# A nanobody against an Aha1-like domain

The surface this nanobody covers combines a largely hydrophobic groove between helices and strands, a neighboring aromatic patch, and a rim of polar and acidic residues. It belongs to the Activator of Hsp90 ATPase homologue 1/2-like C-terminal domain-containing protein.

Target sequence: MKDFIAELEAARRSVGTGVLPAGEARVLTIERTYPADVEDVWDAVTDPERIPRWFLPVTGEFRVGGTYQVEGNAGGEIRACDAPTLLRLTWVMGPPTPEDSSVVELRLAPAPDGGTTLTLEHTAVVPPEMWDVYGPGAVGVGWDGALLGLGLHLGGAGPLDPEEVLASPELRAFNVASSEAWGAALAEADGLGADDVAARVAATTAFYVPADDTPDAR

Starting nanobody: QVQLQESGGGLVQAGGSLRLSCAASGRTFGRLVVGWYRQAPGKEREFVATIAPGGATIYADSVKGRFTISRDNAKNTVYLQMNSLKPEDTAVYYCAAGRLRFLWSDLRDASVYPYWGQGTQVTVSS

Co-folded model of the target and the binder:
């Protein structure tokens, strides 16, 4: 548990720009290495019976052209699946968009020193008010948490209970640090002034980290 | 799977106050973004307010300064305190919720919320 900050620091984060059929897009990238074989990491991120152990339940047709649905969250269409190294899918809340507006891509490669390097890339056309208020952290803090869960799962930990995660002082500290790390990545990519970056970090922290009463026990 | 139940609606004179409650069932209340929407007869459903798990809030311009959204995670409940009510606030008020992580979704957009309550009527007489 007290190693959550070490898990956060094991990742590298970047923010960029790109293009999707729906328009100009923002690109969020996380890269980190897991101490597991490529095949095991691939199984963990693609098997609908394993995904709920570290992420959220998922249903659908798990093939190129098939549709999938994450329970109570995003869904979409699988655009590429080249086992054991590439998964690309559309990632939207609500009904499908006429043109692709949000795409998630996972890539796996053997790491130079052993293990597997995972690269997650989320490319999306972002509503201006969401970007102006939150920046990359609106999404990035969520993905940092998911990749923490994956690492714990690959290391043999049992499933994380979402309610316990929100109550944990360690996960609260993790989410604060994640928000700050995305602010740093934004500053490096975008050249925004310190006050503008700090405002986005504060908004993201207020989104993810309960502010009140929840004396940790809850 | 989350179930939402609104309460607290009723008839009130213009200038008065009401407090709506949205009670949620399920183990994941602390992870939910919860919002309020309203629909007057013959009109489209309209965003009112939303509150994130961390307590961050967004309000429609038409209610800023008059309405306050808050949450009590121990009771799995979100509140909408409505002050200085106007006849224009007359509507059915709906509670909506979702795990709106991993997305740059517009939280004002009703279509992003998978869970909805049945609604509670608020009537403001002039």

All structures and binding effects here are predicted by computation, not measured in a laboratory. Numbering runs sequentially along each chain and follows no antibody scheme.

The binder's CDR3 loop fills the groove around target W91 and W143, CDR2 lies against target A206 and F207, and CDR1 reaches target D161 and L166. Each variant is built on and compared with the current lead, initially the starting nanobody.

## The CDR2 turn and the flanks of CDR3

G54I replaces a CDR2 glycine whose backbone hydrogen-bonds to the backbone of target A206 and F207. Computed binding goes down sharply. No reliable pose emerges, but a branched side chain may crowd this close approach or distort the turn.

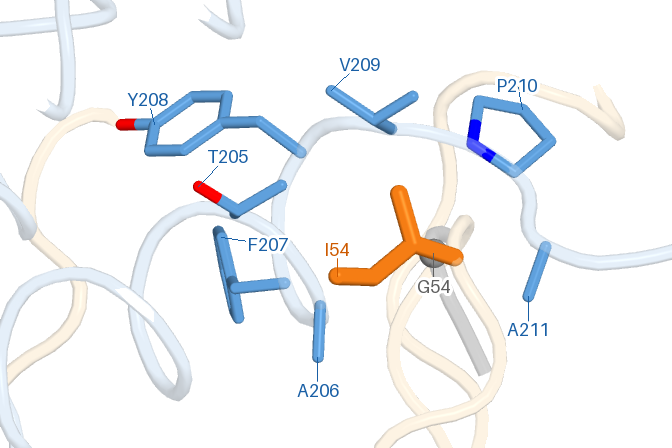
G54I overlaid on the earlier pose near target A206 and F207, with the old residue gray, the new one orange and the target blue. Only one of the repeated predictions is pictured each time, with dashes for its possible hydrogen bonds; some don't hold up in repeat predictions, and the text doesn't count them.

D106V changes a CDR3 aspartate that sits near a like charge, target E129. The variant is expected to be a weaker binder, and its placement is uncertain. Aspartate may do something for the loop that outweighs any repulsion.

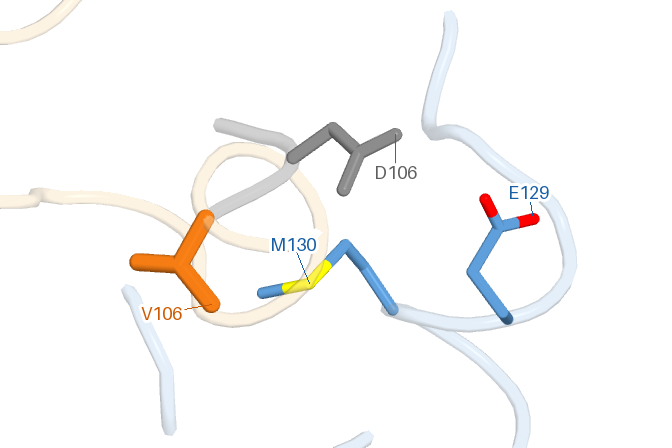
D106V laid onto the earlier pose beside target E129 and M130.

G54S puts a small polar side chain on the glycine that bonds to target A206 and F207. It scores below the current lead. With no dependable pose, one can only infer that the turn needs glycine's compactness or backbone freedom.

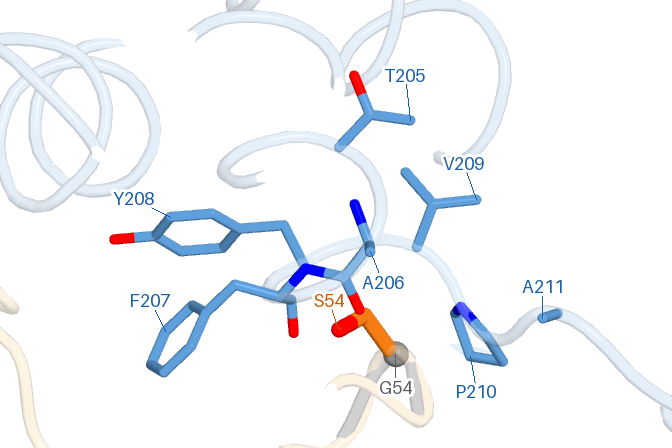
G54S superimposed on the earlier pose along target T205 to A211.

A56F and R99Y come together. Binder A56 rests against target A206, while binder R99 hydrogen-bonds through its backbone to target N73. The pair is predicted to destabilize the complex. The new contacts are unclear, and neither aromatic ring can be blamed individually.

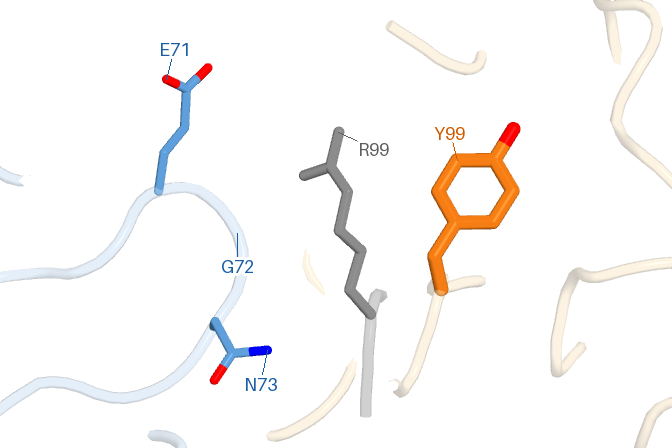
R99Y with target E71, G72 and N73.

F29N alters a CDR1 residue with no steady target contact, and D106H accompanies it near target E129. Together they are expected to hurt. The binder cannot be placed reliably, and either mutation could disturb the shape of its loop.

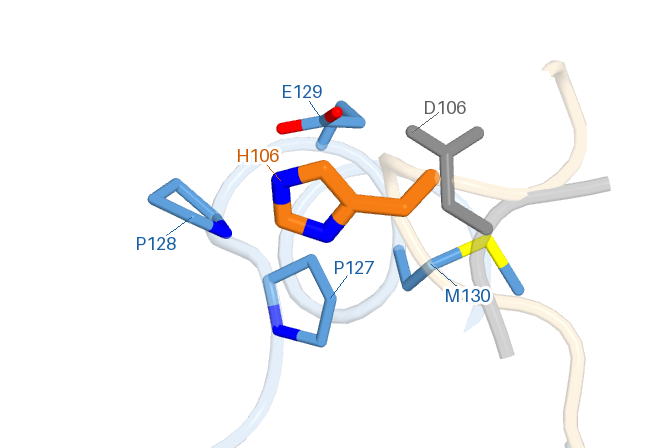
D106H overlaid on the earlier pose beside target P127 to M130.

D106E keeps the negative charge near target E129 and lengthens the side chain by one carbon. Computed binding goes down, with no trustworthy pose. Charge alone therefore seems insufficient, and aspartate's particular geometry may matter.

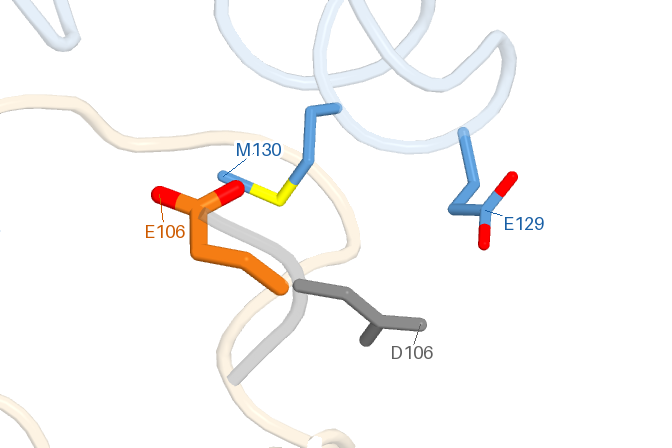
D106E laid onto the earlier pose near target E129 and M130.

G30N and G54V replace two binder glycines, the first without steady target contact and the second bonded to target A206 and F207. This variant scores far below the current lead, and its pose is unresolved. The resemblance to G54I casts suspicion on valine, although G30N may contribute.

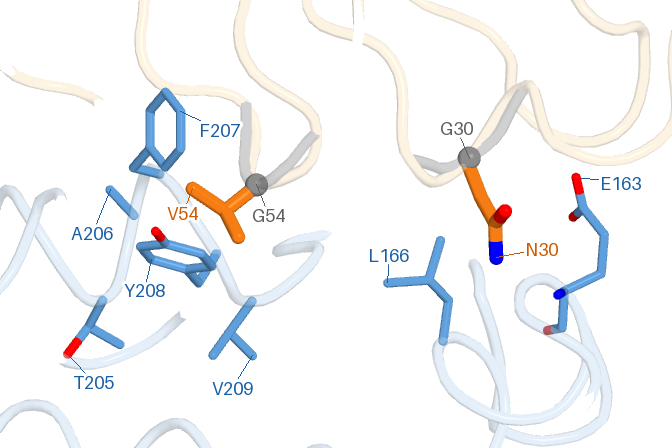
G54V and G30N superimposed on the earlier pose, with target E163, L166, A206 and F207.

G54Y changes the same CDR2 glycine, while V112I enlarges a CDR3 residue lying against target M93. The combination is expected to be a weaker binder. No clear pose separates their effects, though the result fits a preference for glycine at binder position 54.

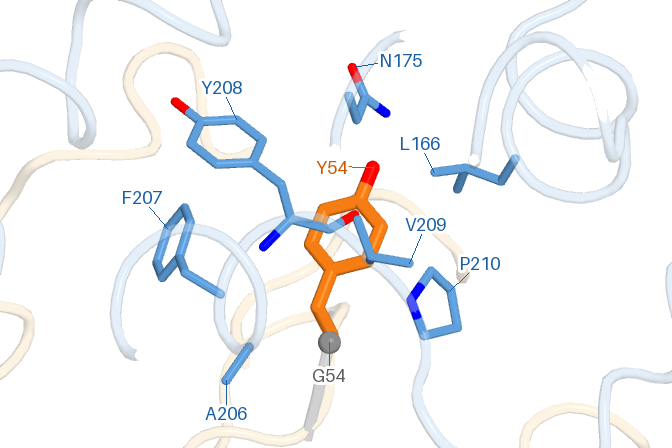
G54Y overlaid on the earlier pose near target L166 and A206 to P210.

## CDR3 in the groove and along its rim

R101L replaces a binder arginine that leans on target Y208 and hydrogen-bonds through its backbone to target N73. Computed binding goes up, and this variant becomes the current lead. Binder L101 contacts target F207 and Y208, with a backbone hydrogen bond to Y208, while binder G54 and G55 lose their bonds to target A206. Leucine probably suits the aromatic patch because it covers the rings without burying a charge.

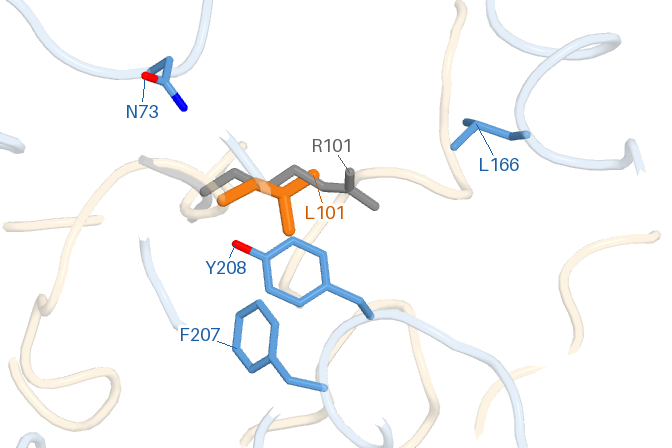
R101L among target N73, L166, F207 and Y208.

R108H changes an arginine that, in the current lead, forms a salt bridge with target E129. Computed binding is essentially unchanged, so arginine stays. Histidine makes no lasting target contact. Binder L103 shifts from target W91 and M93 to A138 and F207, and binder S105 meets target M93. The salt bridge may be worth little, or the rearrangement may offset its loss.

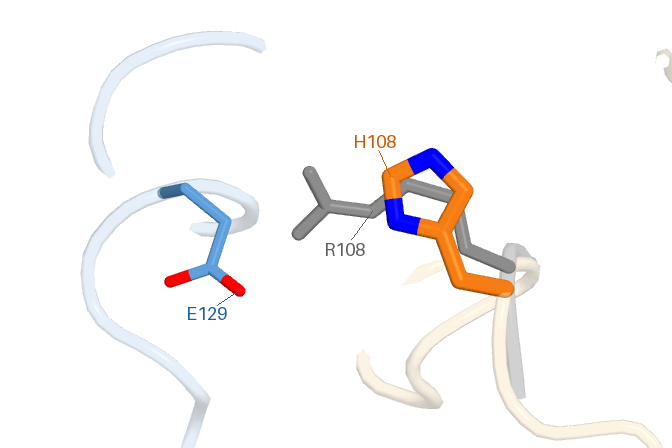
R108H beside target E129.

R99N and L103V shorten two CDR3 side chains. Binder R99 now touches target L56 and G72, with backbone hydrogen bonds to G72 and N73, while binder L103 lies against target W91, V92 and M93. The pair is predicted to stabilize the complex, and both mutations are carried forward.

Binder N99 keeps the bond to target N73, and V103 keeps contact with target M93. Binder L101 gains a backbone bond to target N73, while binder V112 loosens from target M93 and Y115 loses a hydrogen bond to target G72. These contacts do not readily explain the gain, and neither mutation can take sole credit.

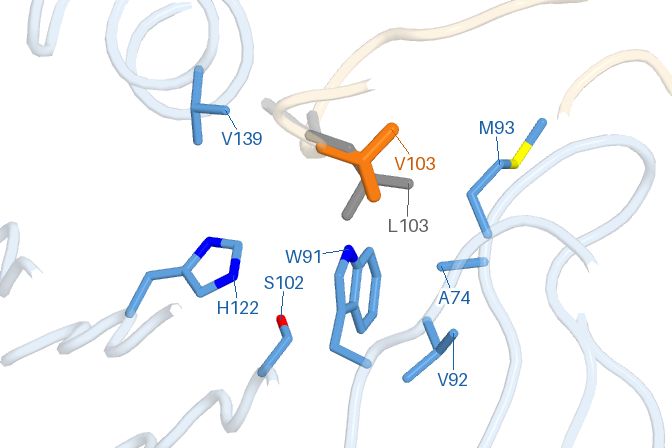
L103V near target A74, W91, V92 and M93.

Y115R replaces a binder tyrosine that now only grazes target G72. The variant scores level with the current lead and is not kept. Arginine finds no steady partner, suggesting that this side chain contributes little to the interface.

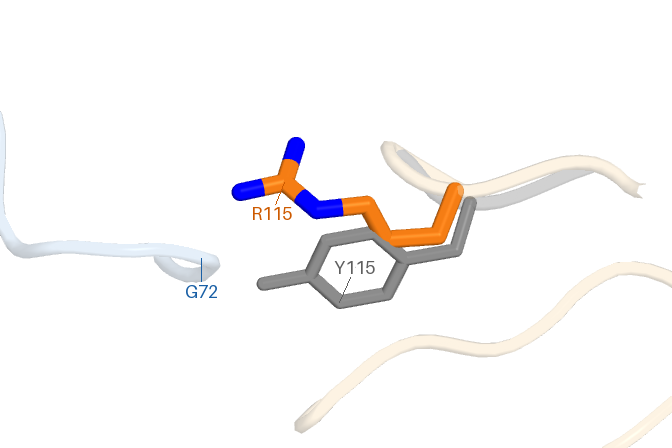
Y115R next to target G72.

V112I, this time alone, extends a binder valine in marginal contact with target M93. It is expected to make little difference, and valine remains. Isoleucine merely brushes target M93 and G94, probably burying too little surface to matter.

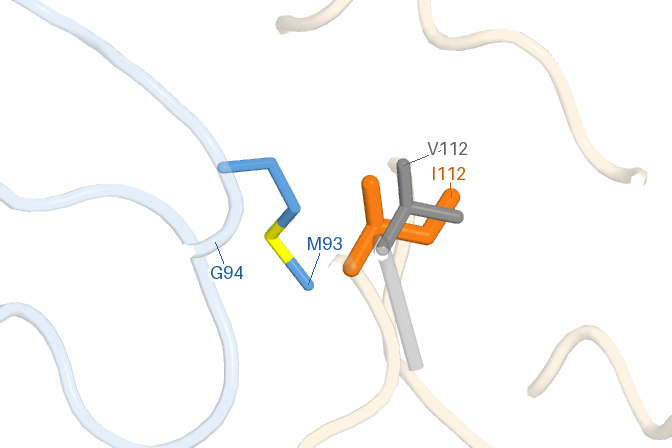
V112I beside target M93 and G94.

F102Q puts an amide in place of a ring nestled among target F55, W91, G142, W143 and A146, at a position whose backbone hydrogen-bonds to W91. The variant is expected to be a stronger binder and becomes the current lead.

Glutamine keeps those contacts except A146, and adds hydrogen bonds to target N73 and the backbone of target G142. Binder N99 gains bonds to target G72 and N73, while binder L101 and W104 lose theirs to target N73 and G135, respectively. The likely lesson is that a pocket lined with aromatic rings can also hold polar groups, which an amide can satisfy and a phenyl ring cannot.

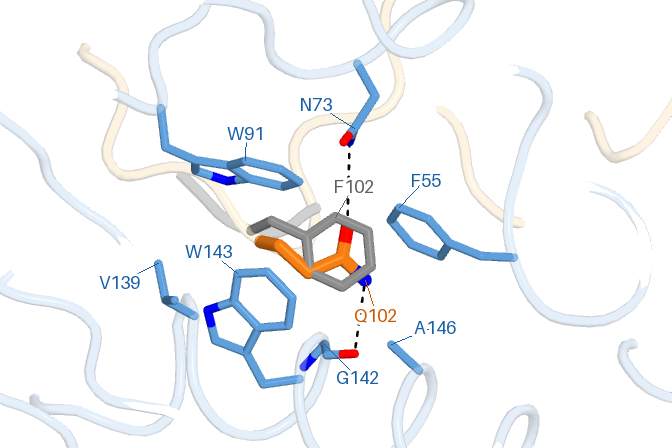
F102Q among target F55, N73, W91, G142 and W143.

## CDR2 at the aromatic patch

P53F replaces a binder proline resting on target F207. The mutation is expected to hurt and is set aside. Phenylalanine reaches both F207 and Y208 on the target, so lost packing does not explain the result. Proline's rigidity may help shape the turn.

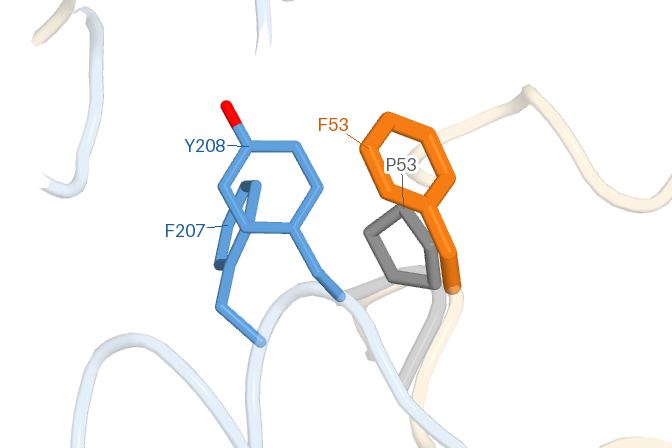
P53F against target F207 and Y208.

G54P changes the glycine whose backbone still bonds to that of target F207. Computed binding drops steeply, and the current lead stands. Proline touches target A206 but loses that bond. Binder R27 loses its salt bridge with target D161, and binder A52 leaves target F207, although contacts form elsewhere, such as binder L107 with target M130. Proline has no backbone NH and restricts backbone angles, which again suggests that the turn depends on glycine's geometry.

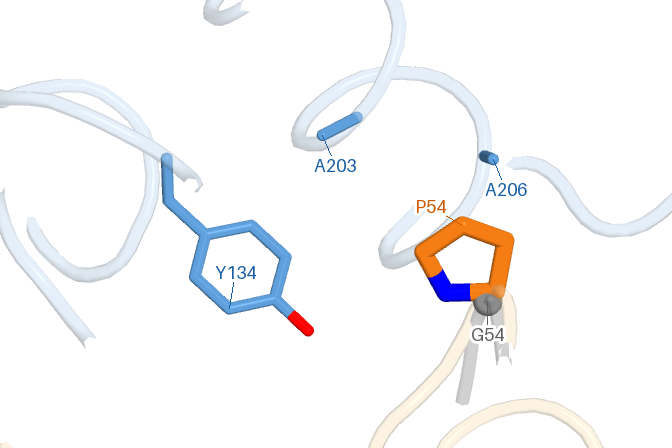
G54P near target Y134, A203 and A206, with the previous binder laid onto the new pose.

## The whole interface

The best design carries R99N, R101L, F102Q and L103V. It scores far above the starting nanobody, and its interface is predicted with confidence.

Final sequence: QVQLQESGGGLVQAGGSLRLSCAASGRTFGRLVVGWYRQAPGKEREFVATIAPGGATIYADSVKGRFTISRDNAKNTVYLQMNSLKPEDTAVYYCAAGNLLQVWSDLRDASVYPYWGQGTQVTVSS

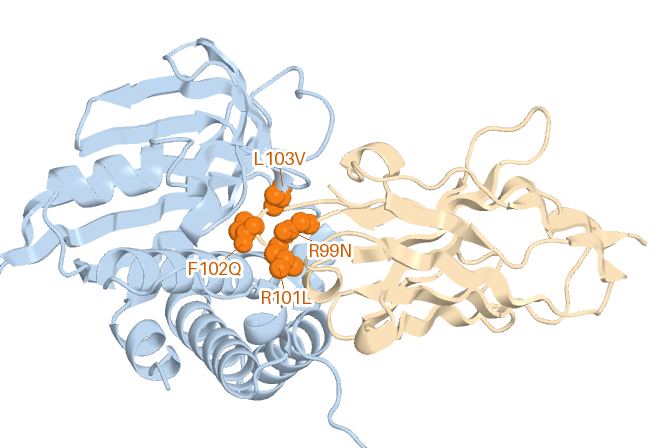
The final complex, with the target pale blue, the binder pale orange and the mutated side chains as orange spheres.

The predictions favor a CDR3 that mixes hydrophobic packing with well-placed amides: leucine at binder position 101 against target Y208, and glutamine at 102 bonding to target N73 and G142. Binder N99 and V103 are favored as a pair. Binder L100 on target M93, W104 in the hydrophobic groove and R27 opposite target D161 also carry the modelled interface, though no variant tests them.

In CDR2, the predictions favor keeping P53 and G54 against target F207, and especially avoiding isoleucine, proline and probably valine at 54. They also favor retaining binder D106 despite its acidic neighbor, and avoiding the A56F and R99Y combination. The individual mutations at binder positions 108, 112 and 115 leave computed binding about where it is.